# Side-chain replacements in a minibinder against a phage gp6-like connector protein

The target was a phage gp6-like head-tail connector protein from Peptostreptococcaceae. Its site combined helical faces bearing phenylalanine, tyrosine and methionine with neighboring loops and a few charged groups.

Target sequence: MLDRIKDFIKFLGYKIKDVDNSLIDYILGNETDRLKNDINQTEIPEKLEFLLIERVVSAFFNMKISTNSLGDDFSFEESVKLIKMGDTSYDFGDVSSQKDMFVNYINSLGKGSDYICYRKFKW

The starting binder had 63 residues and met this site with two helices.

Starting sequence: SRKRRLQRKLARHVKRGRRKIRKAAEAYWAAGGTSKKYIIRFKRTFLRFLRRTYILQKQIAAQ

Structure prediction before any mutation:
């Protein structure tokens, strides 16, 4: 689980620092408990594992955004150059627009009611 | 109104994009979690999604 969360964070363009590892672990524990609460179960079904990954990634990036901790290293331009997306020209707008698009995507993660069919009623 | 239609189009685009990004991540893990080809596929999928999101958001803002 933790390795897949880190993979997803890296794929979105963030370079994980040593200090981030304990933060990710802490968030994973919290989001695991929260999802167990949402479904009233002691274990998370395999089919909900990607939902958990999305929730952890969303919480991680929201914390980085709220503390201004993303830094200048977080840029789509390096990823575009590395993967050669056609010509070198692309139109994401300025840095502020790129950040807004990323924030909108991050806040879309983990949304919805896909967990409802796994929910057990309380005793 | 045109703004409402564009907002619904954006919502569908976001839902579809989350699924495509999920599938790209799952393909990477299914291939053993070390393939540079699948990393590039994921990043391409994600950046293409963001560019289309930007275009739609600009169109909505112009209303």
């Amino acid at each position: 689980m933790l390795d897949r969360i880190k993979d997803f964070i890296k794929f979105l363009g963030y370079k994980i620092k040593d200090v981030d590892n304990s933060l990710i672990d802490y968030i994973l524990g919290n989001e695991t408990d929260r999802l167990k609460n949402d479904i009233n179960q002691t274990e998370i079904p395999e089919k909900l594992e990607f939902l958990l990954i999305e929730r952890v990634v969303s919480a991680f990036f929201n914390m980085k955004i709220s503390t201004n901790s993303l830094g200048d290293d977080f840029s789509f331009e390096e990823s575009v150059k590395l993967i050669k997306m056609g010509d070198t020209s692309y139109d994401f707008g300025d840095v502020s627009s790129q950040k807004d698009m990323f924030v909108n995507y991050i806040n879309s993660l983990g949304k919805g009611s896909d967990y409802i069919c796994y929910r057990k009623f309380k005793w | 109104s045109r703004k409402r239609r564009l907002q619904r189009k954006l919502a569908r685009h976001v839902k579809r994009g989350r699924r495509k990004i999920r599938k790209a991540a799952e393909a990477y893990w299914a291939a053993g979690g070390t393939s540079k080809k699948y990393i590039i596929r994921f990043k391409r999928t994600f950046l293409r999604f963001l560019r289309r999101t930007y275009i739609l958001q600009k169109q909505i803002a112009a209303q």

None of these binders was made or assayed, so every structure and outcome is a prediction. Each variant was built on, and compared with, the best design so far, the incumbent.

## R to T at position 18, W to Q at position 29, R to K at position 48

On the binder's first helix, R18 formed a salt bridge with target E54 and hydrogen-bonded to the S108 backbone, while W29 lay against target R4, F50 and I53 and hydrogen-bonded to D7. Binder R48 had no steady partner. For this binder, the replacements were predicted to hinder binding severely. No reliable pose emerged, perhaps because threonine lacks arginine's charge and glutamine lacks the broad indole face.

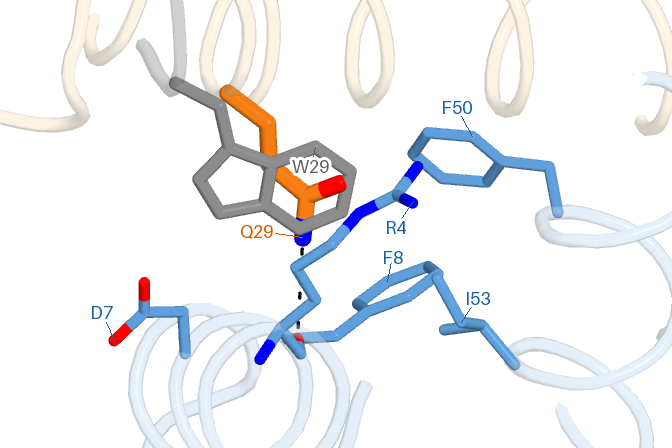
W to Q at position 29 beside target R4, D7, F50 and I53, with the old side chain gray, the new one orange and target residues blue. Throughout, dashed lines are the polar contacts of just the one model drawn; a bond that most other predictions lack is treated as absent in the text.

## L to A at position 47, R to Q at position 51

On the binder's second helix, L47 touched target S79, V80, I83 and F92, and R51 rested on F92. Notably, predicted affinity stayed about the same, and the incumbent remained. The alanine still met S79 and I83, and the glutamine lay on target Y90. Either both changes were mild or one offset the other.

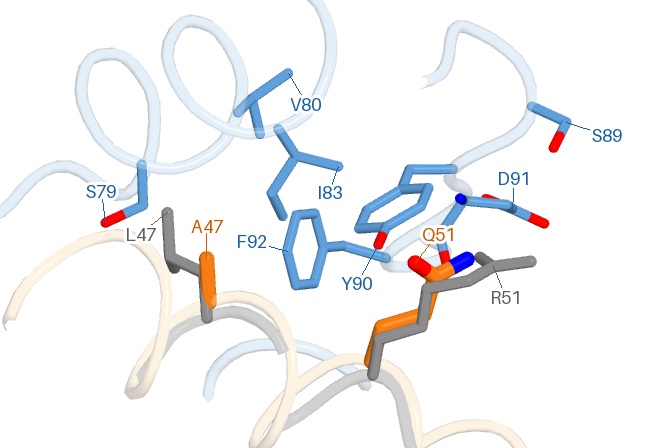
L to A at position 47 and R to Q at position 51, near target S79, I83, Y90 and F92.

## K to F at position 43, R to V at position 44

Binder K43 only grazed the target around F11 and S79, and R44 brushed I83 and M85. After these replacements, predicted affinity was much lower. The complex could not be modelled with confidence, and such faint original contacts did not explain why.

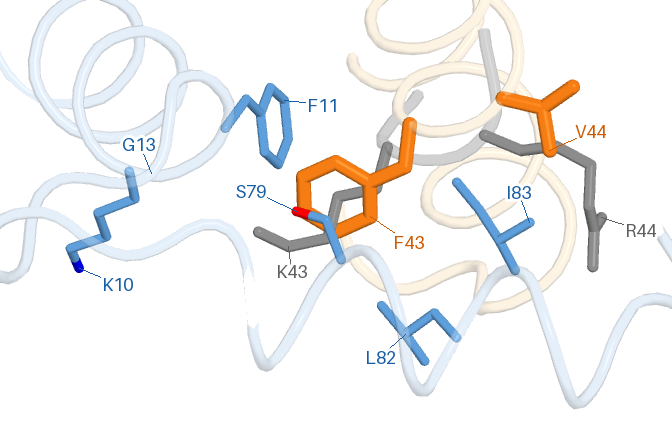
K to F at position 43 and R to V at position 44, near target F11, S79 and I83.

## F to V at position 42, L to A at position 47, Y to V at position 54

Binder F42 sat against target F8, F11 and L12, L47 against the patch around I83, and Y54 across F92, G93, S97 and M101. Under these replacements, computed affinity moved downward. Position 42 kept only F11, position 47 only I83 and position 54 only M101, while binder I39 lost F11. The smaller side chains probably left too much nonpolar surface uncovered.

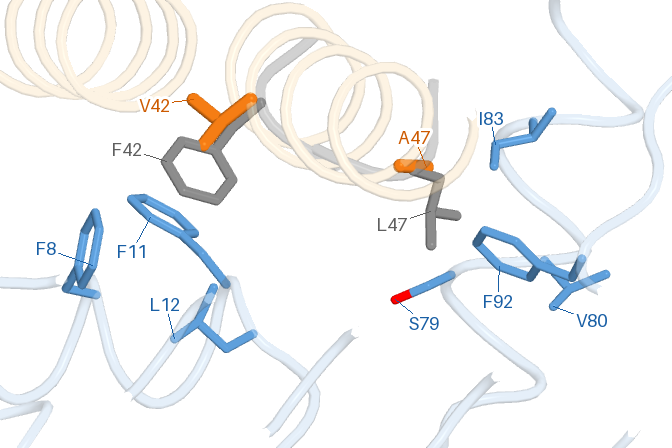
L to A at position 47 and F to V at position 42, near target F8, F11, L12 and I83.

## R to Y at position 41, Y to K at position 54, Q to E at position 57

Binder R41 made no lasting contact, Y54 covered target F92 and M101, and Q57 skimmed M101 and N104. The replacements yielded a binder predicted to grip far less firmly than the incumbent. Its placement was uncertain, though trading a ring for a charged chain over a nonpolar patch was a plausible cause.

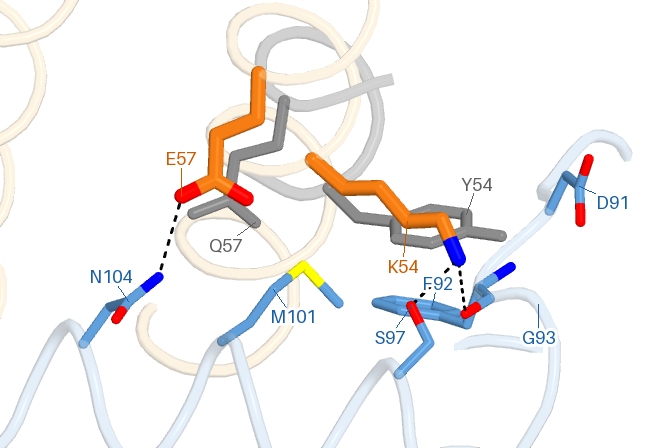
Y to K at position 54 and Q to E at position 57, near target F92, M101 and N104.

## I to E at position 40, F to Y at position 46, L to F at position 50

Binder I40 had no regular partner, F46 met target L12, F102 and Y105, and L50 nestled among F76, F92 and M101. With these introduced, binding was expected to weaken sharply. There was no trustworthy pose. A rigid ring might have crowded the leucine's niche, but its effect could not be separated from the others.

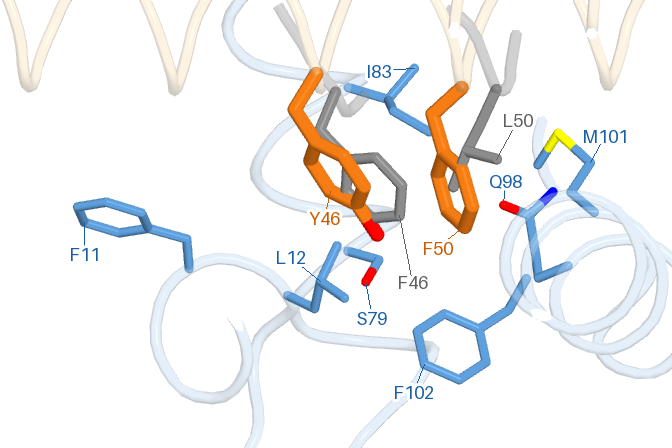
L to F at position 50 and F to Y at position 46, near target L12, M101 and F102.

## R to K at position 18, Y to F at position 28, L to R at position 50

Binder R18 paired with target E54, Y28 leaned on D7 and F11, and L50 occupied the niche beside F76. For this binder, the set was predicted to hinder binding greatly, and it gave no dependable pose. The likeliest cause was the least conservative change, a charge at position 50 among nonpolar groups.

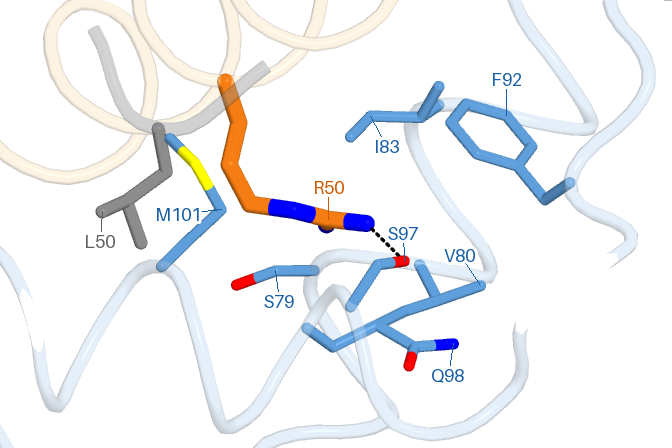
L to R at position 50, near target S79, F92, Q98 and M101.

## A to L at position 25, I to E at position 39, R to Q at position 51

Binder A25 touched only target F8, I39 touched F11, and R51 lay on F92. Of note, predicted affinity improved, and this variant became the incumbent, carrying all three replacements forward.

L25 reached target F8, F11 and F50, E39 retained F11, and Q51 lay on Y90. Elsewhere, binder K43 gained F11 and T53 gained M101, while Y28 lost D7. Leucine filling the space between aromatic rings was an attractive explanation, although no variant isolated it.

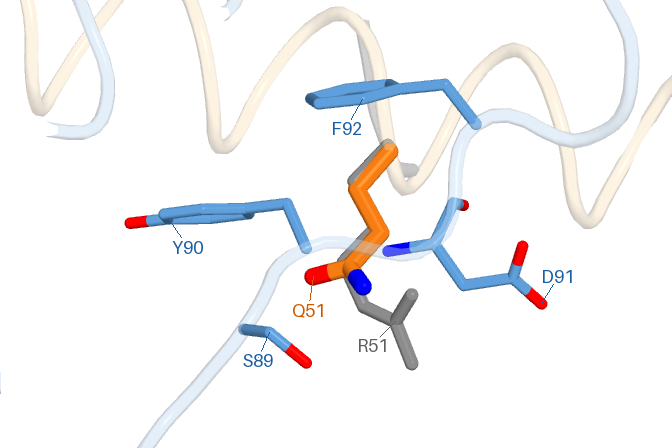
R to Q at position 51, beside target S89, Y90, D91 and F92.

## I to T at position 21, F to Y at position 42

Binder I21 lay against target F8 and Y105, and F42 against F8, F11 and L12. After these replacements, computed affinity was far lower, with no convincing pose. Each brought a hydroxyl to a largely nonpolar surface, where shedding water may have gone unrepaid.

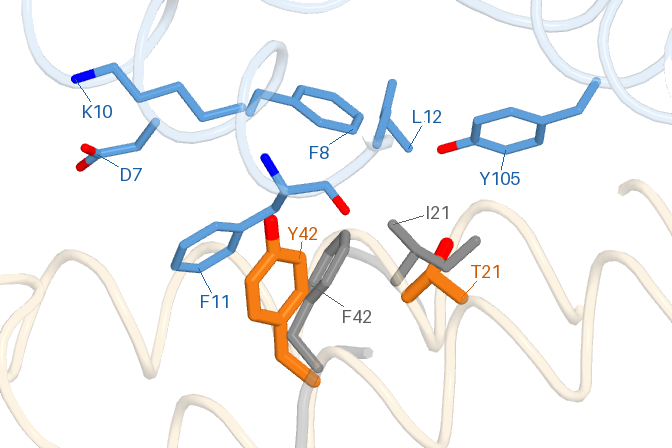
F to Y at position 42 and I to T at position 21, laid onto the earlier design's pose near target F8, F11, L12 and Y105.

## W to Q at position 29, F to W at position 42

Binder W29 covered target R4, F50 and I53, and F42 adjoined F11 and its neighbors. Under this pair, predicted affinity fell steeply. The binding mode was unresolved, so lost coverage at 29 and excess bulk at 42 both remained possible causes.

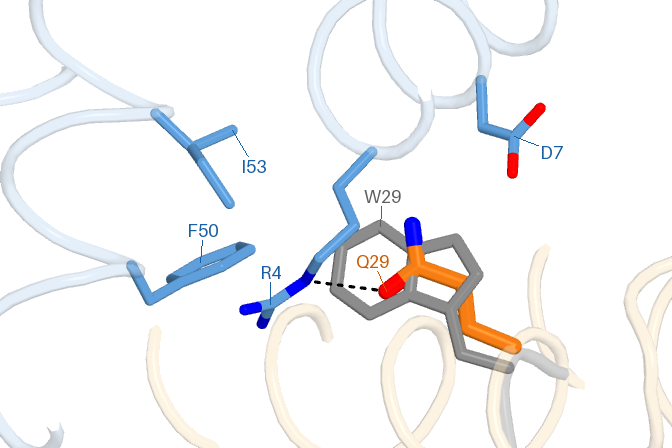
W to Q at position 29, near target R4, D7, F50 and I53.

## F to Y at position 42, L to F at position 47

Binder F42 still met target F8, F11 and L12, while L47 touched S79, V80, I83, Y90 and F92. The pair yielded a binder expected to hold the target much less firmly than the incumbent. It could not be placed reliably, perhaps because one or both positions lacked room for a larger group.

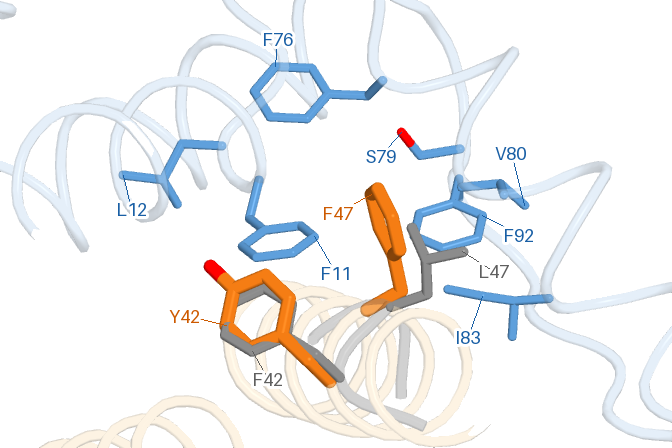
L to F at position 47 and F to Y at position 42, near target F11, L12, I83 and F92.

## Y to I at position 54, Q to S at position 57

Binder Y54 spanned target D91, F92, G93, S97 and M101, and Q57 made only glancing contact around M101. Once these were introduced, binding was predicted to weaken. I54 met F92, S97, Q98 and M101 but not D91 or G93, and S57 touched M101. Binder Y28 regained D7 and L47 gained F76, but K43 lost F11. Isoleucine probably covered the loop less well than a flat ring.

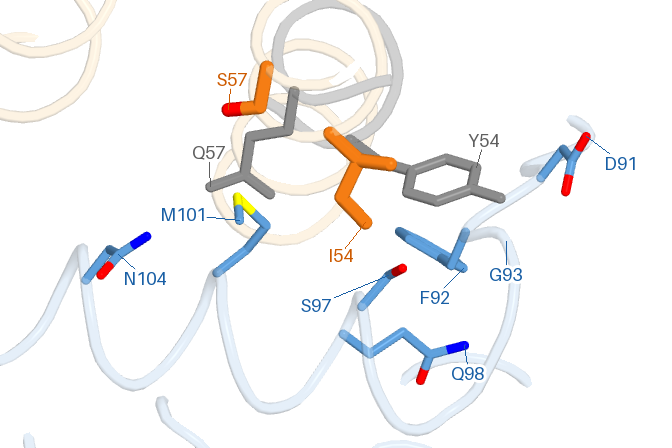
Y to I at position 54 and Q to S at position 57, near target D91, F92, G93 and M101.

## E to F at position 39, F to W at position 42, L to T at position 50

Binder E39 and F42 both touched target F11, and L50 met F76, F92 and M101. For this binder, the changes were computed to hinder binding badly, and no credible pose remained. Bulkier rings may have crowded F11, or threonine may have underfilled the leucine's niche.

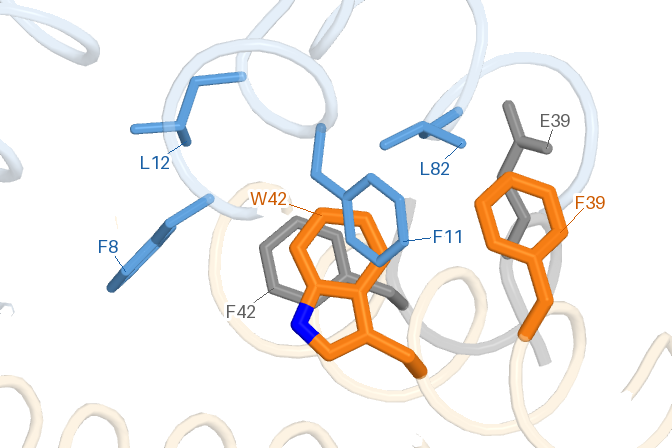
F to W at position 42 and E to F at position 39, near target F8, F11 and L12.

## R to K at position 18, I to T at position 21, E to Q at position 39

Binder R18 bridged to target E54 and touched S108 and L109, I21 met F8 and Y105, and E39 met F11. These replacements, for their part, weakened predicted affinity.

K18 kept its hydrogen bond to the S108 backbone but lost the salt bridge. T21 exchanged its nonpolar contacts for a hydrogen bond to Y105, and Q39 stayed on F11. Binder Y28 regained D7 and K43 lost F11. The new hydrogen bond apparently did not make up for these losses.

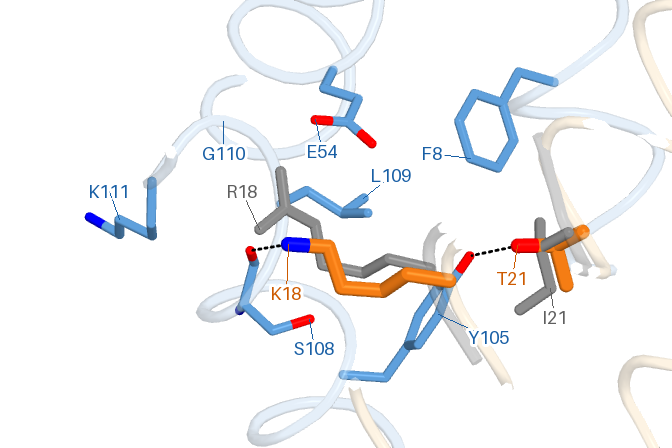
R to K at position 18 and I to T at position 21, near target F8, E54, Y105 and S108.

## E to D at position 39, L to R at position 50

Binder E39 rested on target F11, and L50 sat among F76, F92 and M101. After this pair, modelled affinity was much lower. D39 kept F11, while R50 hydrogen-bonded to S79 and Q98 and touched F92 but lost F76 and M101. Again binder Y28 regained D7 and K43 lost F11. Neutral partners were probably poor compensation for burying a charge.

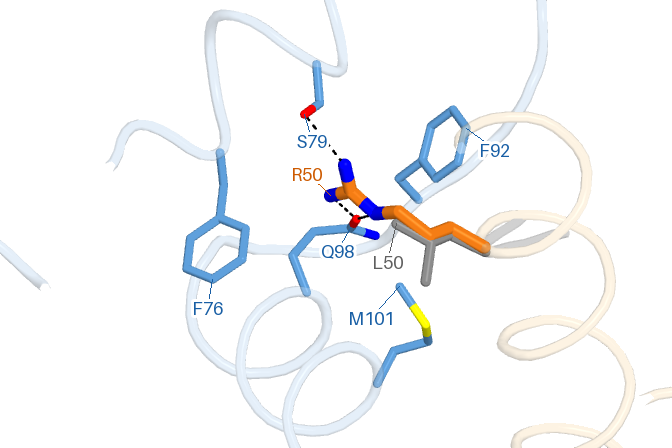
L to R at position 50, among target F76, S79, F92, Q98 and M101.

## L to Y at position 10, F to Y at position 46

Binder L10 had no stable contact, and F46 lay against target L12, F102 and Y105. Under these replacements, predicted affinity moved upward, and both passed into the new incumbent.

Y10 just brushed target N104, and Y46 kept L12 and Y105 but not F102. Binder F42 lost L12 and L50 lost M101, so the contacts did not explain the gain. The result did suggest that the earlier setback involving Y46 owed more to the replacements accompanying it.

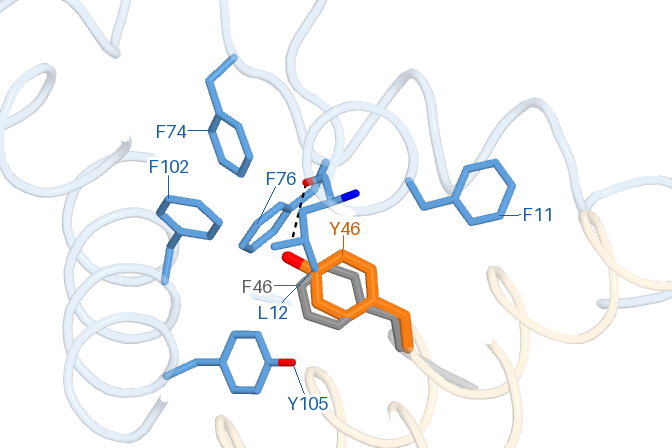
F to Y at position 46, near target F11, L12, F102 and Y105.

## The final design

That last incumbent was the best overall, predicted to bind far better than the start and with a confidently modelled interface. It carried Y10, L25, E39, Y46 and Q51.

Final sequence: SRKRRLQRKYARHVKRGRRKIRKALEAYWAAGGTSKKYEIRFKRTYLRFLQRTYILQKQIAAQ

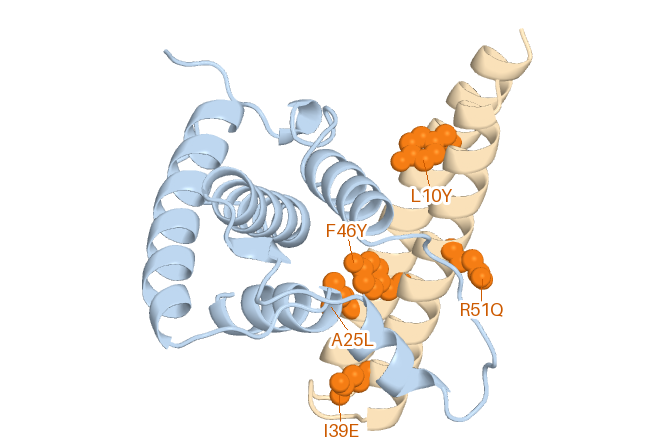
The final complex, with the target pale blue, the binder pale orange and side chains that differ from the start as orange spheres.

## What the target wants

On the binder's first helix, the predictions favored arginine at 18 to reach target E54 and the S108 backbone. They also favored aliphatic groups at 21 and 25 against target F8 and its aromatic neighbors, and tryptophan at 29 over F50 and I53.

On the second helix, they favored phenylalanine at 42 against target F11, tyrosine at 46 against L12 and Y105, leucine at 50 between F76 and F92, and tyrosine at 54 across the F92 loop and M101. Lysine at 43 ended up hydrogen-bonded to target S79 and the F11 backbone. Positions 39 and 51 accepted polar groups, and 47 tolerated alanine in one pairing.

The predictions argued against resizing position 42, enlarging 47, removing the ring at 29 or 54, and putting polar or charged groups at 21 or 50. Because replacements always came in groups, each preference remained an inference, but well-fitted nonpolar contact generally fared better than hydrogen bonds gained at its expense.